The target is an ASCH domain-containing protein from Lactobacillaceae.

Target sequence: MAEDKLAQLVVTGKKTATSSSLISYTYEEERMPVVNQYDVVLDGFDQPVAIIQYTKIEIMPIKEVSNLFASLEGEGDLSLSYWWYNVHKKIFTAELEAWGKQFSDELLIVCQTFKVVG

Starting nanobody, numbered sequentially along the chain: QVQLQESGGGLVQAGGSLRLSCTASGRTDSDDDMGWFRQAPGKDREFVAAINSNGETMDNAGSVKGRFTISRDNAKNTVYLQMNSLKPEDTAVYYCAALEYGRSTLIIRPLYWGQGTQVTVSS

Folding the sequences together gives this model.
Amino acid sequence: MAEDKLAQLVVTGKKTATSSSLISYTYEEERMPVVNQYDVVLDGFDQPVAIIQYTKIEIMPIKEVSNLFASLEGEGDLSLSYWWYNVHKKIFTAELEAWGKQFSDELLIVCQTFKVVG
Amino acid sequence: QVQLQESGGGLVQAGGSLRLSCTASGRTDSDDDMGWFRQAPGKDREFVAAINSNGETMDNAGSVKGRFTISRDNAKNTVYLQMNSLKPEDTAVYYCAALEYGRSTLIIRPLYWGQGTQVTVSS
């Protein structure tokens, strides 16, 4: 499952960053994480597999996401192009369309860096 | 502000039992998901167990499975952790937390923490 693969990337240390659109916190009524906050990571069977602690939270337009950040997401070939085309643009476009919004390269992204702590 | 207060910690012999309680006050209601974490000396915080508003539970690590049971009494706004067959390795500060599940099914997010209660298991 995709959830199992992402969880395993976190557990193995290949994935130390994640991203979300800023607007999603409004539509999903969820609080944005802050530095030093803990999250429990679940696998695709809803089993806890890791605890992470956020080390850096940055908000920027998606067009400004660095190659370094994209590589920390741990997916595919770790390039900015792969991060854009195969994972994040598709995800954000689908989310925005569900909320009646259009994708734009000015979309504000919450870039979240973390470490595994337990 | 939501305030969480743990109680029930203390010194216990290996093989013994303790029940921890966490009472929530302030803006908390019975719909909050709740959980227990622990932090042993010199180590990072560890997830122990969680319970949602419907009473469904999960726990962490095989080492605590079958020995620890989370439960709740919504009328008292209280969550419990029943700890049986305690081992010296269970020695830690135990923290209660109010939880939020993330936008996906991939995370459980502690929003508010209690101050912790010490559990010490002697051999």
């Amino acid at each position: 499952m995709a959830e199992d693969k992402l969880a395993q990337l976190v557990v193995t240390g290949k994935k130390t960053a994640t991203s979300s659109s800023l607007i999603s916190y409004t539509y999903e009524e969820e609080r944005m994480p802050v530095v030093n906050q803990y999250d429990v990571v679940l696998d695709g069977f809803d089993q806890p597999v890791a605890i992470i602690q956020y080390t850096k939270i940055e908000i920027m337009p998606i067009k400004e996401v660095s190659n370094l950040f994209a590589s920390l997401e741990g997916e595919g070939d770790l390039s900015l192009s792969y991060w854009w085309y195969n994972v994040h643009k598709k995800i954000f476009t689908a989310e925005l369309e569900a909320w009646g919004k259009q994708f734009s390269d000015e979309l504000l992204i919450v870039c979240q860096t973390f470490k595994v702590v337990g | 502000q939501v305030q969480l207060q743990e109680s029930g910690g203390g010194l216990v012999q290996a093989g013994g039992s303790l029940r921890l309680s966490c009472t929530a006050s302030g803006r908390t209601d019975s719909d909050d998901d709740m959980g227990w974490f622990r932090q042993a000396p010199g180590k990072d915080r560890e997830f122990v167990a969680a319970i949602n508003s419907n009473g469904e539970t999960m726990d962490n690590a095989g080492s605590v499975k079958g020995r620890f049971t989370i439960s709740r009494d919504n009328a008292k706004n209280t969550v419990y952790l029943q700890m049986n067959s305690l081992k010296p390795e269970d020695t830690a500060v135990y923290y209660c937390a109010a939880l939020e599940y993330g936008r996906s099914t991939l995370i459980i997010r502690p929003l508010y923490w209690g101050q912790g209660t010490q559990v010490t298991v002697s051999s």

Every structure and effect on binding below is a computed estimate, presumably reasonable but never measured.

## R109T and P110K

Replacing two CDR3 neighbours, R109T and P110K, lowers predicted affinity. In the starting design, our baseline, Arg109 forms salt bridges with target Glu30 and Asp39 and hydrogen bonds to target Tyr54 and the Arg31 backbone. Pro110 rests on target Tyr38. The mutant cannot be placed reliably. Threonine lacks arginine's reach and charge, a plausible cause, though either replacement could contribute.

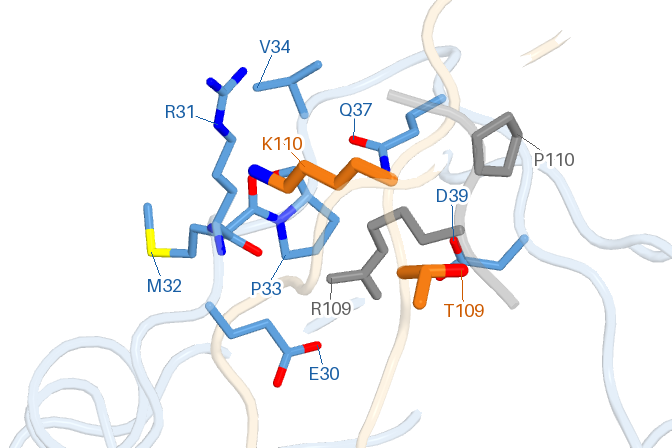
R109T and P110K laid onto the baseline pose, with old side chains gray, new ones orange and target residues, including Glu30, Arg31 and Asp39, blue. In every panel, a dashed line is a polar contact in that particular model; the text goes by what most predictions agree on, which may be fewer bonds.

## I108Q

The CDR3 mutant I108Q is predicted to bind worse. Ile108 pairs its backbone with target Val40 and lays its side chain against target Val40 and Leu42. Glutamine yields no dependable pose, perhaps because a polar amide suits this hydrophobic patch poorly.

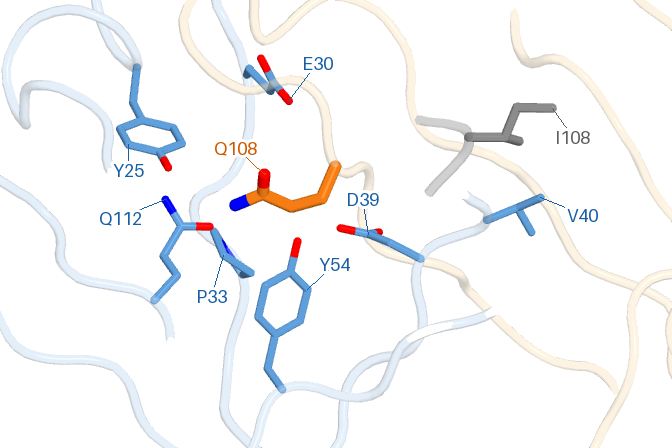
I108Q overlaid on the baseline pose, near target Tyr25, Asp39 and Val40.

## E100M

E100M, in CDR3, ranks lower than the baseline. Glu100 only grazes target Glu29, Glu30 and Arg31, and the mutant's placement is uncertain. A negative charge near that arginine may matter, but such faint contacts don't explain the result.

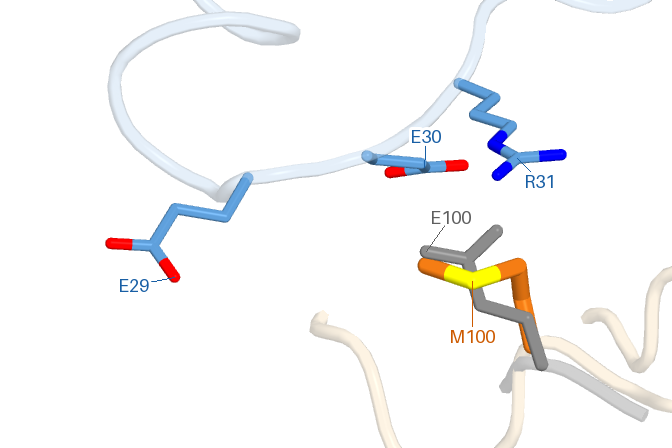
E100M beside target Glu29, Glu30 and Arg31.

## I107P

I107P is predicted to be harmful. Ile107 leans on target Asp39, between two CDR3 residues that hydrogen bond to the target's backbone. No convincing pose emerges with proline, whose ring may distort this strand-like stretch.

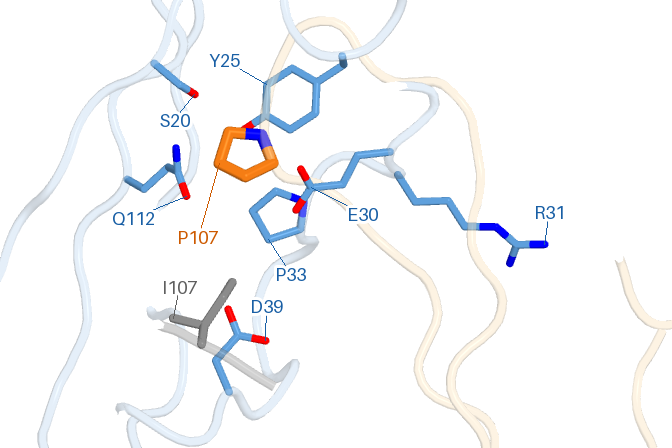
I107P superimposed on the baseline pose, with target Tyr25, Glu30 and Asp39.

## Y101I and R103I

Together, Y101I and R103I leave predicted affinity about the same, so neither is kept. In CDR3, Tyr101 has no lasting target contact, while Arg103 lies against target Glu28 and Glu30. Neither isoleucine engages, but binder Phe37 gains contact with target Ile51, and binder Met58 with target Pro48. Arg103 seems either dispensable or compensated for.

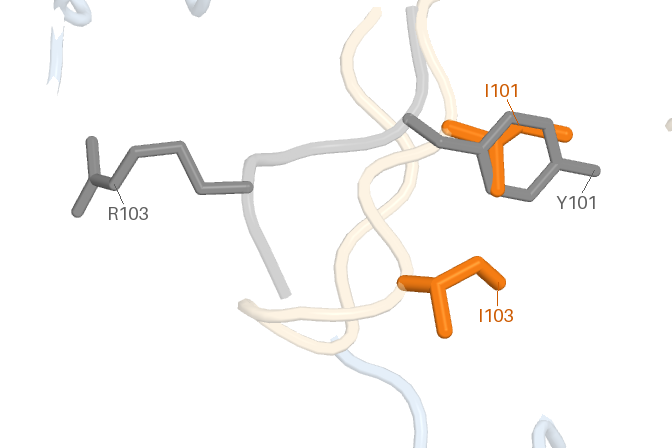
Y101I and R103I, with the old binder laid onto the new pose and no target residue close enough to draw.

## G102H and R109Y

The mutant combining G102H and R109Y underperforms in silico. Gly102, in CDR3, merely brushes target Glu30, whereas replacing Arg109 removes its salt bridges. That makes tyrosine the likelier culprit, although there is no trustworthy pose and this pair doesn't separate the two.

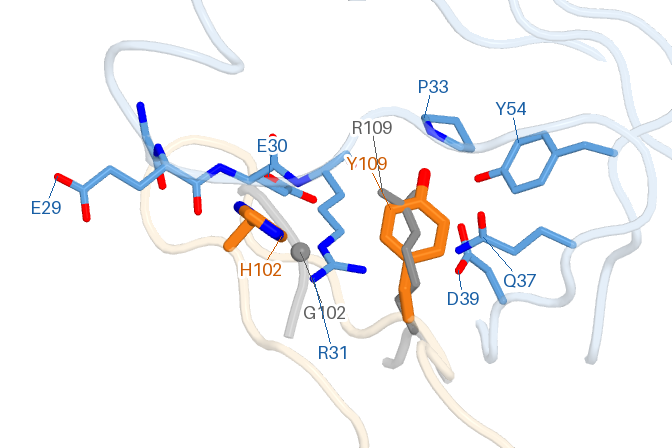
G102H and R109Y laid onto the baseline pose, around target Glu30, Arg31 and Asp39.

## G102S

With G102S, predicted affinity is higher. Serine hydrogen bonds to target Glu30, which glycine hardly reached, so a small donor appears to suit this carboxylate. Binder Phe37, Met58 and Tyr101 also pick up contacts with target Ile51, Pro48 and Leu42, respectively. This mutant becomes the baseline.

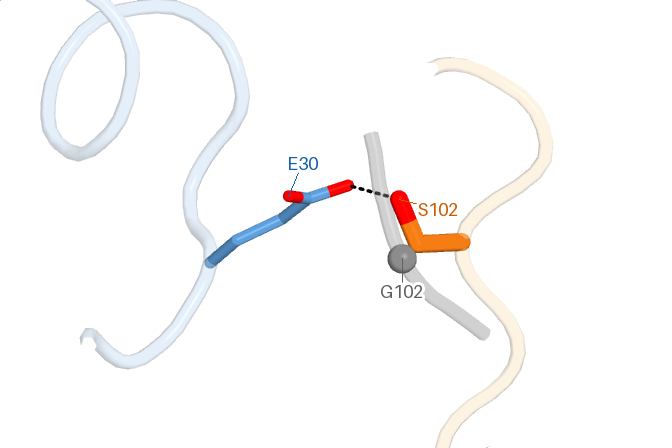
G102S next to target Glu30.

## R109Y

R109Y alone is predicted to bind far worse. In this baseline, Arg109 forms a salt bridge with target Asp39, hydrogen bonds to the target's Arg31 backbone and lies along its Pro33 and Gln37. Tyrosine gives no reliable pose. Bulk and a hydroxyl apparently cannot substitute for a long, flexible cation.

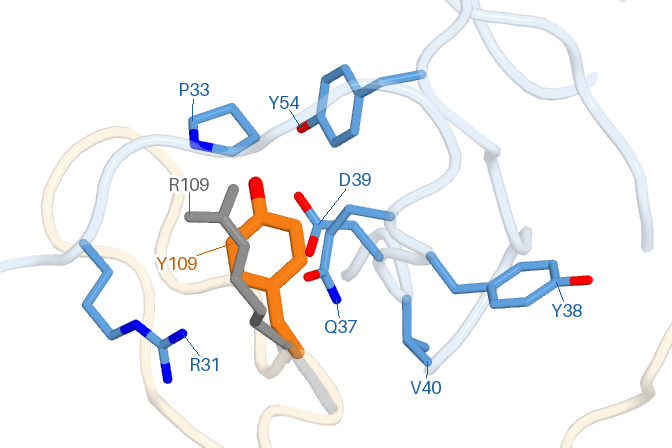
R109Y overlaid on the baseline pose, among target Arg31, Pro33, Gln37 and Asp39.

## R109H and P110F

Pairing R109H with P110F gives a mutant that ranks far lower. Pro110 touches target Tyr38 and hydrogen bonds through its backbone to target Gln37; the mutant's contacts are too uncertain to read. Histidine, shorter than arginine and mostly neutral, probably cannot keep the bridge to target Asp39. Phenylalanine's own effect is unknown.

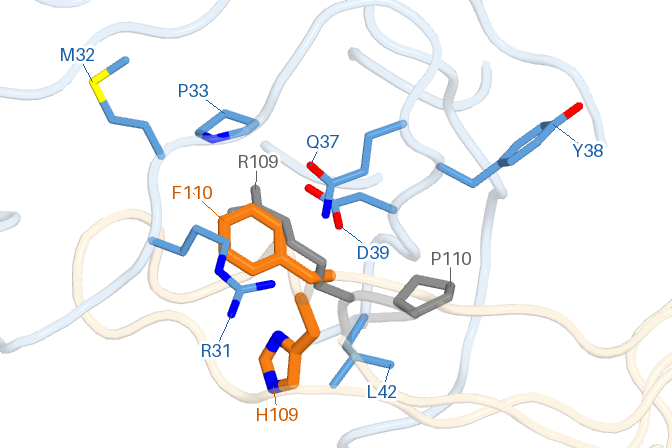
R109H and P110F with target Gln37, Tyr38 and Asp39.

## S104G and I108V

Predicted affinity is far lower with S104G and I108V, both in CDR3. Ser104 scarcely meets target Glu30, while Ile108 covers target Val40 and Leu42. Valine may underfill that patch and glycine may loosen the loop, but the pose is unreliable and neither replacement is isolated.

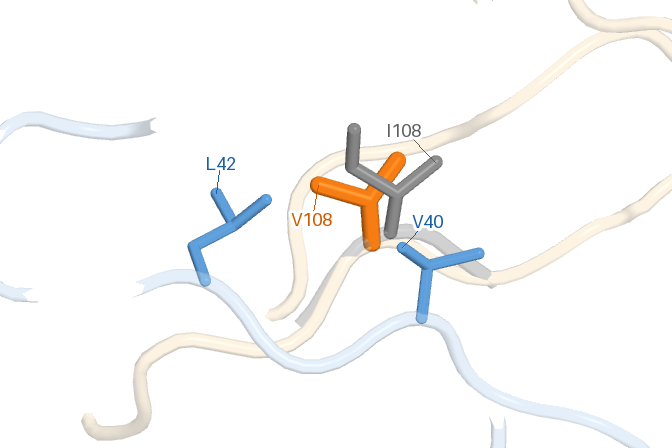
I108V against target Val40 and Leu42.

## P110I

P110I outperforms the baseline in silico and is carried forward. Isoleucine keeps the contact with target Tyr38, adds one with target Val40 and forms a backbone-to-backbone hydrogen bond with that tyrosine. Proline has no amide hydrogen to donate, so replacing it plausibly extends the strand pairing.

Elsewhere, binder Asp44 reaches target Gly118, and binder Met58 reaches target Leu42 and Asp46, while binder Arg45, Tyr101 and Arg109 lose some packing.

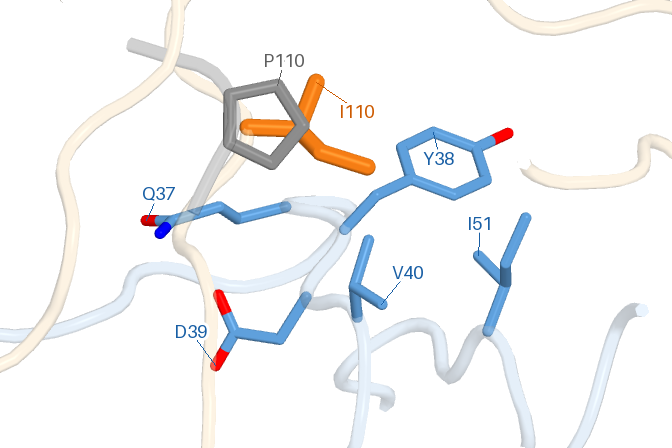
P110I alongside target Gln37, Tyr38 and Val40.

## D59E

D59E, in CDR2, is predicted to be harmless but no help, and the baseline stays. Aspartate skims target Gln47 and Pro48; glutamate skims only the former. Binder Phe47 and Met58 lose contact with target Val40 and Leu42, respectively, at no evident cost.

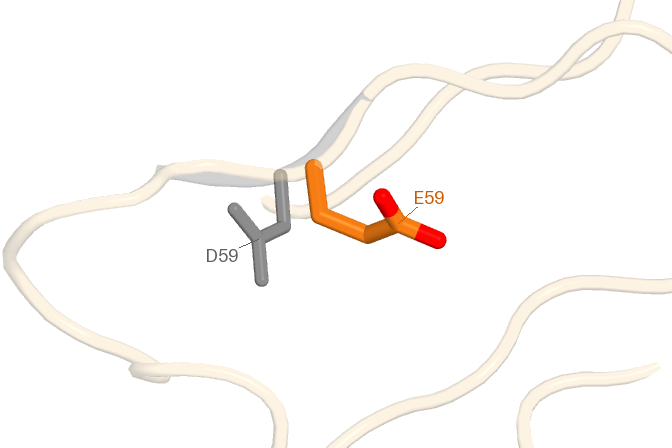
D59E, with no target residue near enough to be drawn.

## S104R and L106K

The CDR3 pair S104R and L106K is predicted to bind better, and both join the baseline. Where serine was barely in contact, Arg104 lies against target Glu28 and forms a salt bridge with target Glu30. Lys106 retains leucine's contact with target Glu3 and backbone bond to target Leu42, adding a salt bridge to target Asp46. Binder Tyr101 also engages target Leu42 and Asp46. Both cations seem to complement the acidic surface, though their shares are unknown.

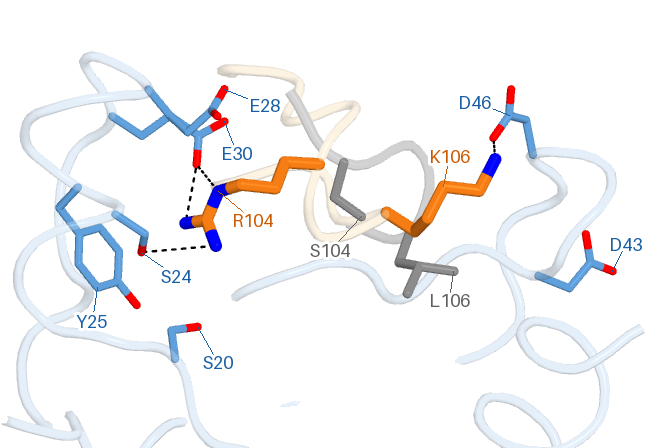
S104R and L106K with target Glu28, Glu30 and Asp46.

## M58I and R104A

M58I with R104A ranks far below the baseline. Met58, in CDR2, sits against target Asp46 and Pro48, and Arg104 engages target Glu28 and Glu30. Neither new side chain holds a steady contact, although binder Asp59 now meets target Pro48. Lost reach, lost charge or both could be responsible.

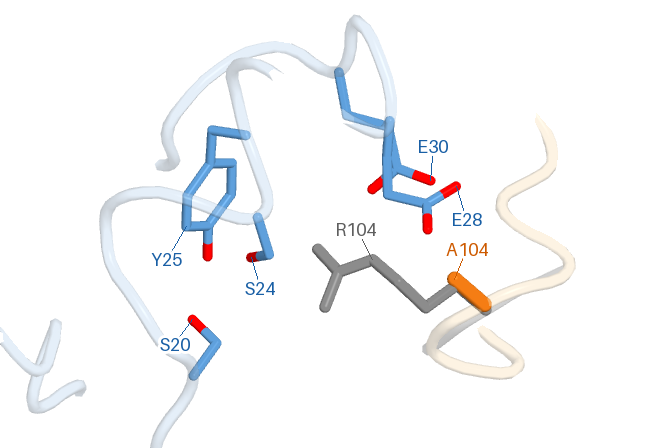
R104A near target Ser24, Glu28 and Glu30.

## T105Q and I108L

Combining T105Q and I108L in CDR3 is predicted to be helpful, and both are kept. Thr105 has no stable partner, whereas the longer glutamine hydrogen bonds to target Tyr25 and Glu30. Leu108 preserves isoleucine's backbone pairing and its contacts with target Val40 and Leu42. Binder Glu100 and Lys106 gain hydrogen bonds to the target backbone at Arg31 and Asp43, respectively. Glutamine's new bonds are a tempting explanation, but leucine's shape may also count.

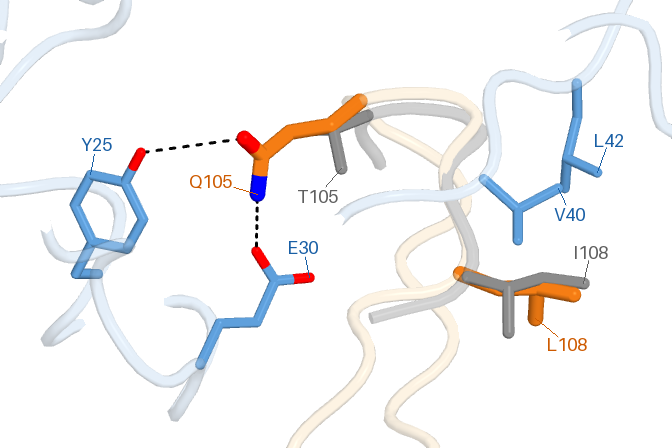
T105Q and I108L with target Tyr25, Glu30, Val40 and Leu42.

## D32Y

The CDR1 mutant D32Y ranks about level with the baseline and is not adopted. Neither residue holds on to the target. Binder Phe47 regains target Val40, while binder Asp44, Met58 and Glu100 give up contacts, with little net effect.

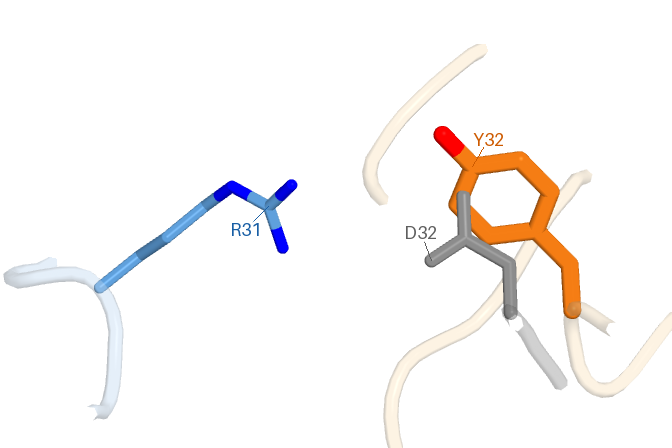
D32Y with target Arg31.

## The resulting design

The best design carries G102S, S104R, T105Q, L106K, I108L and P110I. It ranks far higher than the start, with a confidently predicted interface.

Final sequence: QVQLQESGGGLVQAGGSLRLSCTASGRTDSDDDMGWFRQAPGKDREFVAAINSNGETMDNAGSVKGRFTISRDNAKNTVYLQMNSLKPEDTAVYYCAALEYSRRQKILRILYWGQGTQVTVSS

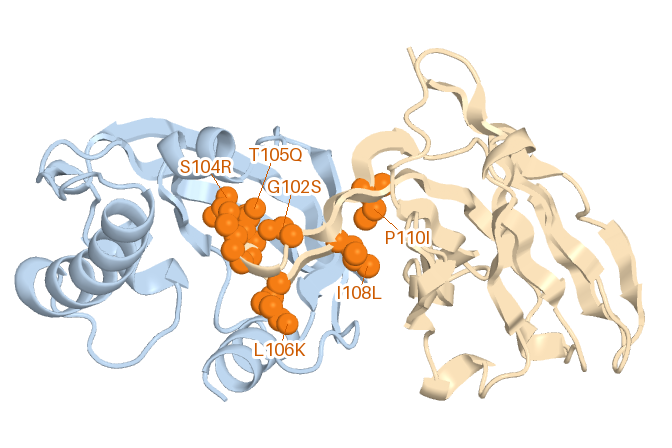
The whole final complex, with the target pale blue, the binder pale orange and the replaced side chains as orange spheres.

## What this target wants

The predictions favor a CDR3 that runs like an extra strand along target Tyr38, Val40 and Leu42, paired through the backbones of binder residues 110, 108 and 106. Sizeable aliphatic side chains suit positions 108 and 110.

Around that stretch, they favor cations and hydrogen bond donors. Arg109, facing target Asp39, has the clearest support. Ser102 helps by itself near target Glu30, which Arg104 and Gln105 also reach, while Lys106 meets target Asp46; the evidence for these last three comes from paired replacements. Binder Phe37, Phe47, Met58 and Trp113 supply surrounding packing, and Glu100 is worth keeping opposite target Arg31.

The predictions argue against replacing Arg109, putting proline at 107 or putting a polar residue such as glutamine at 108. Less certainly, they disfavor very small residues at 104, valine at 108 and isoleucine at 58.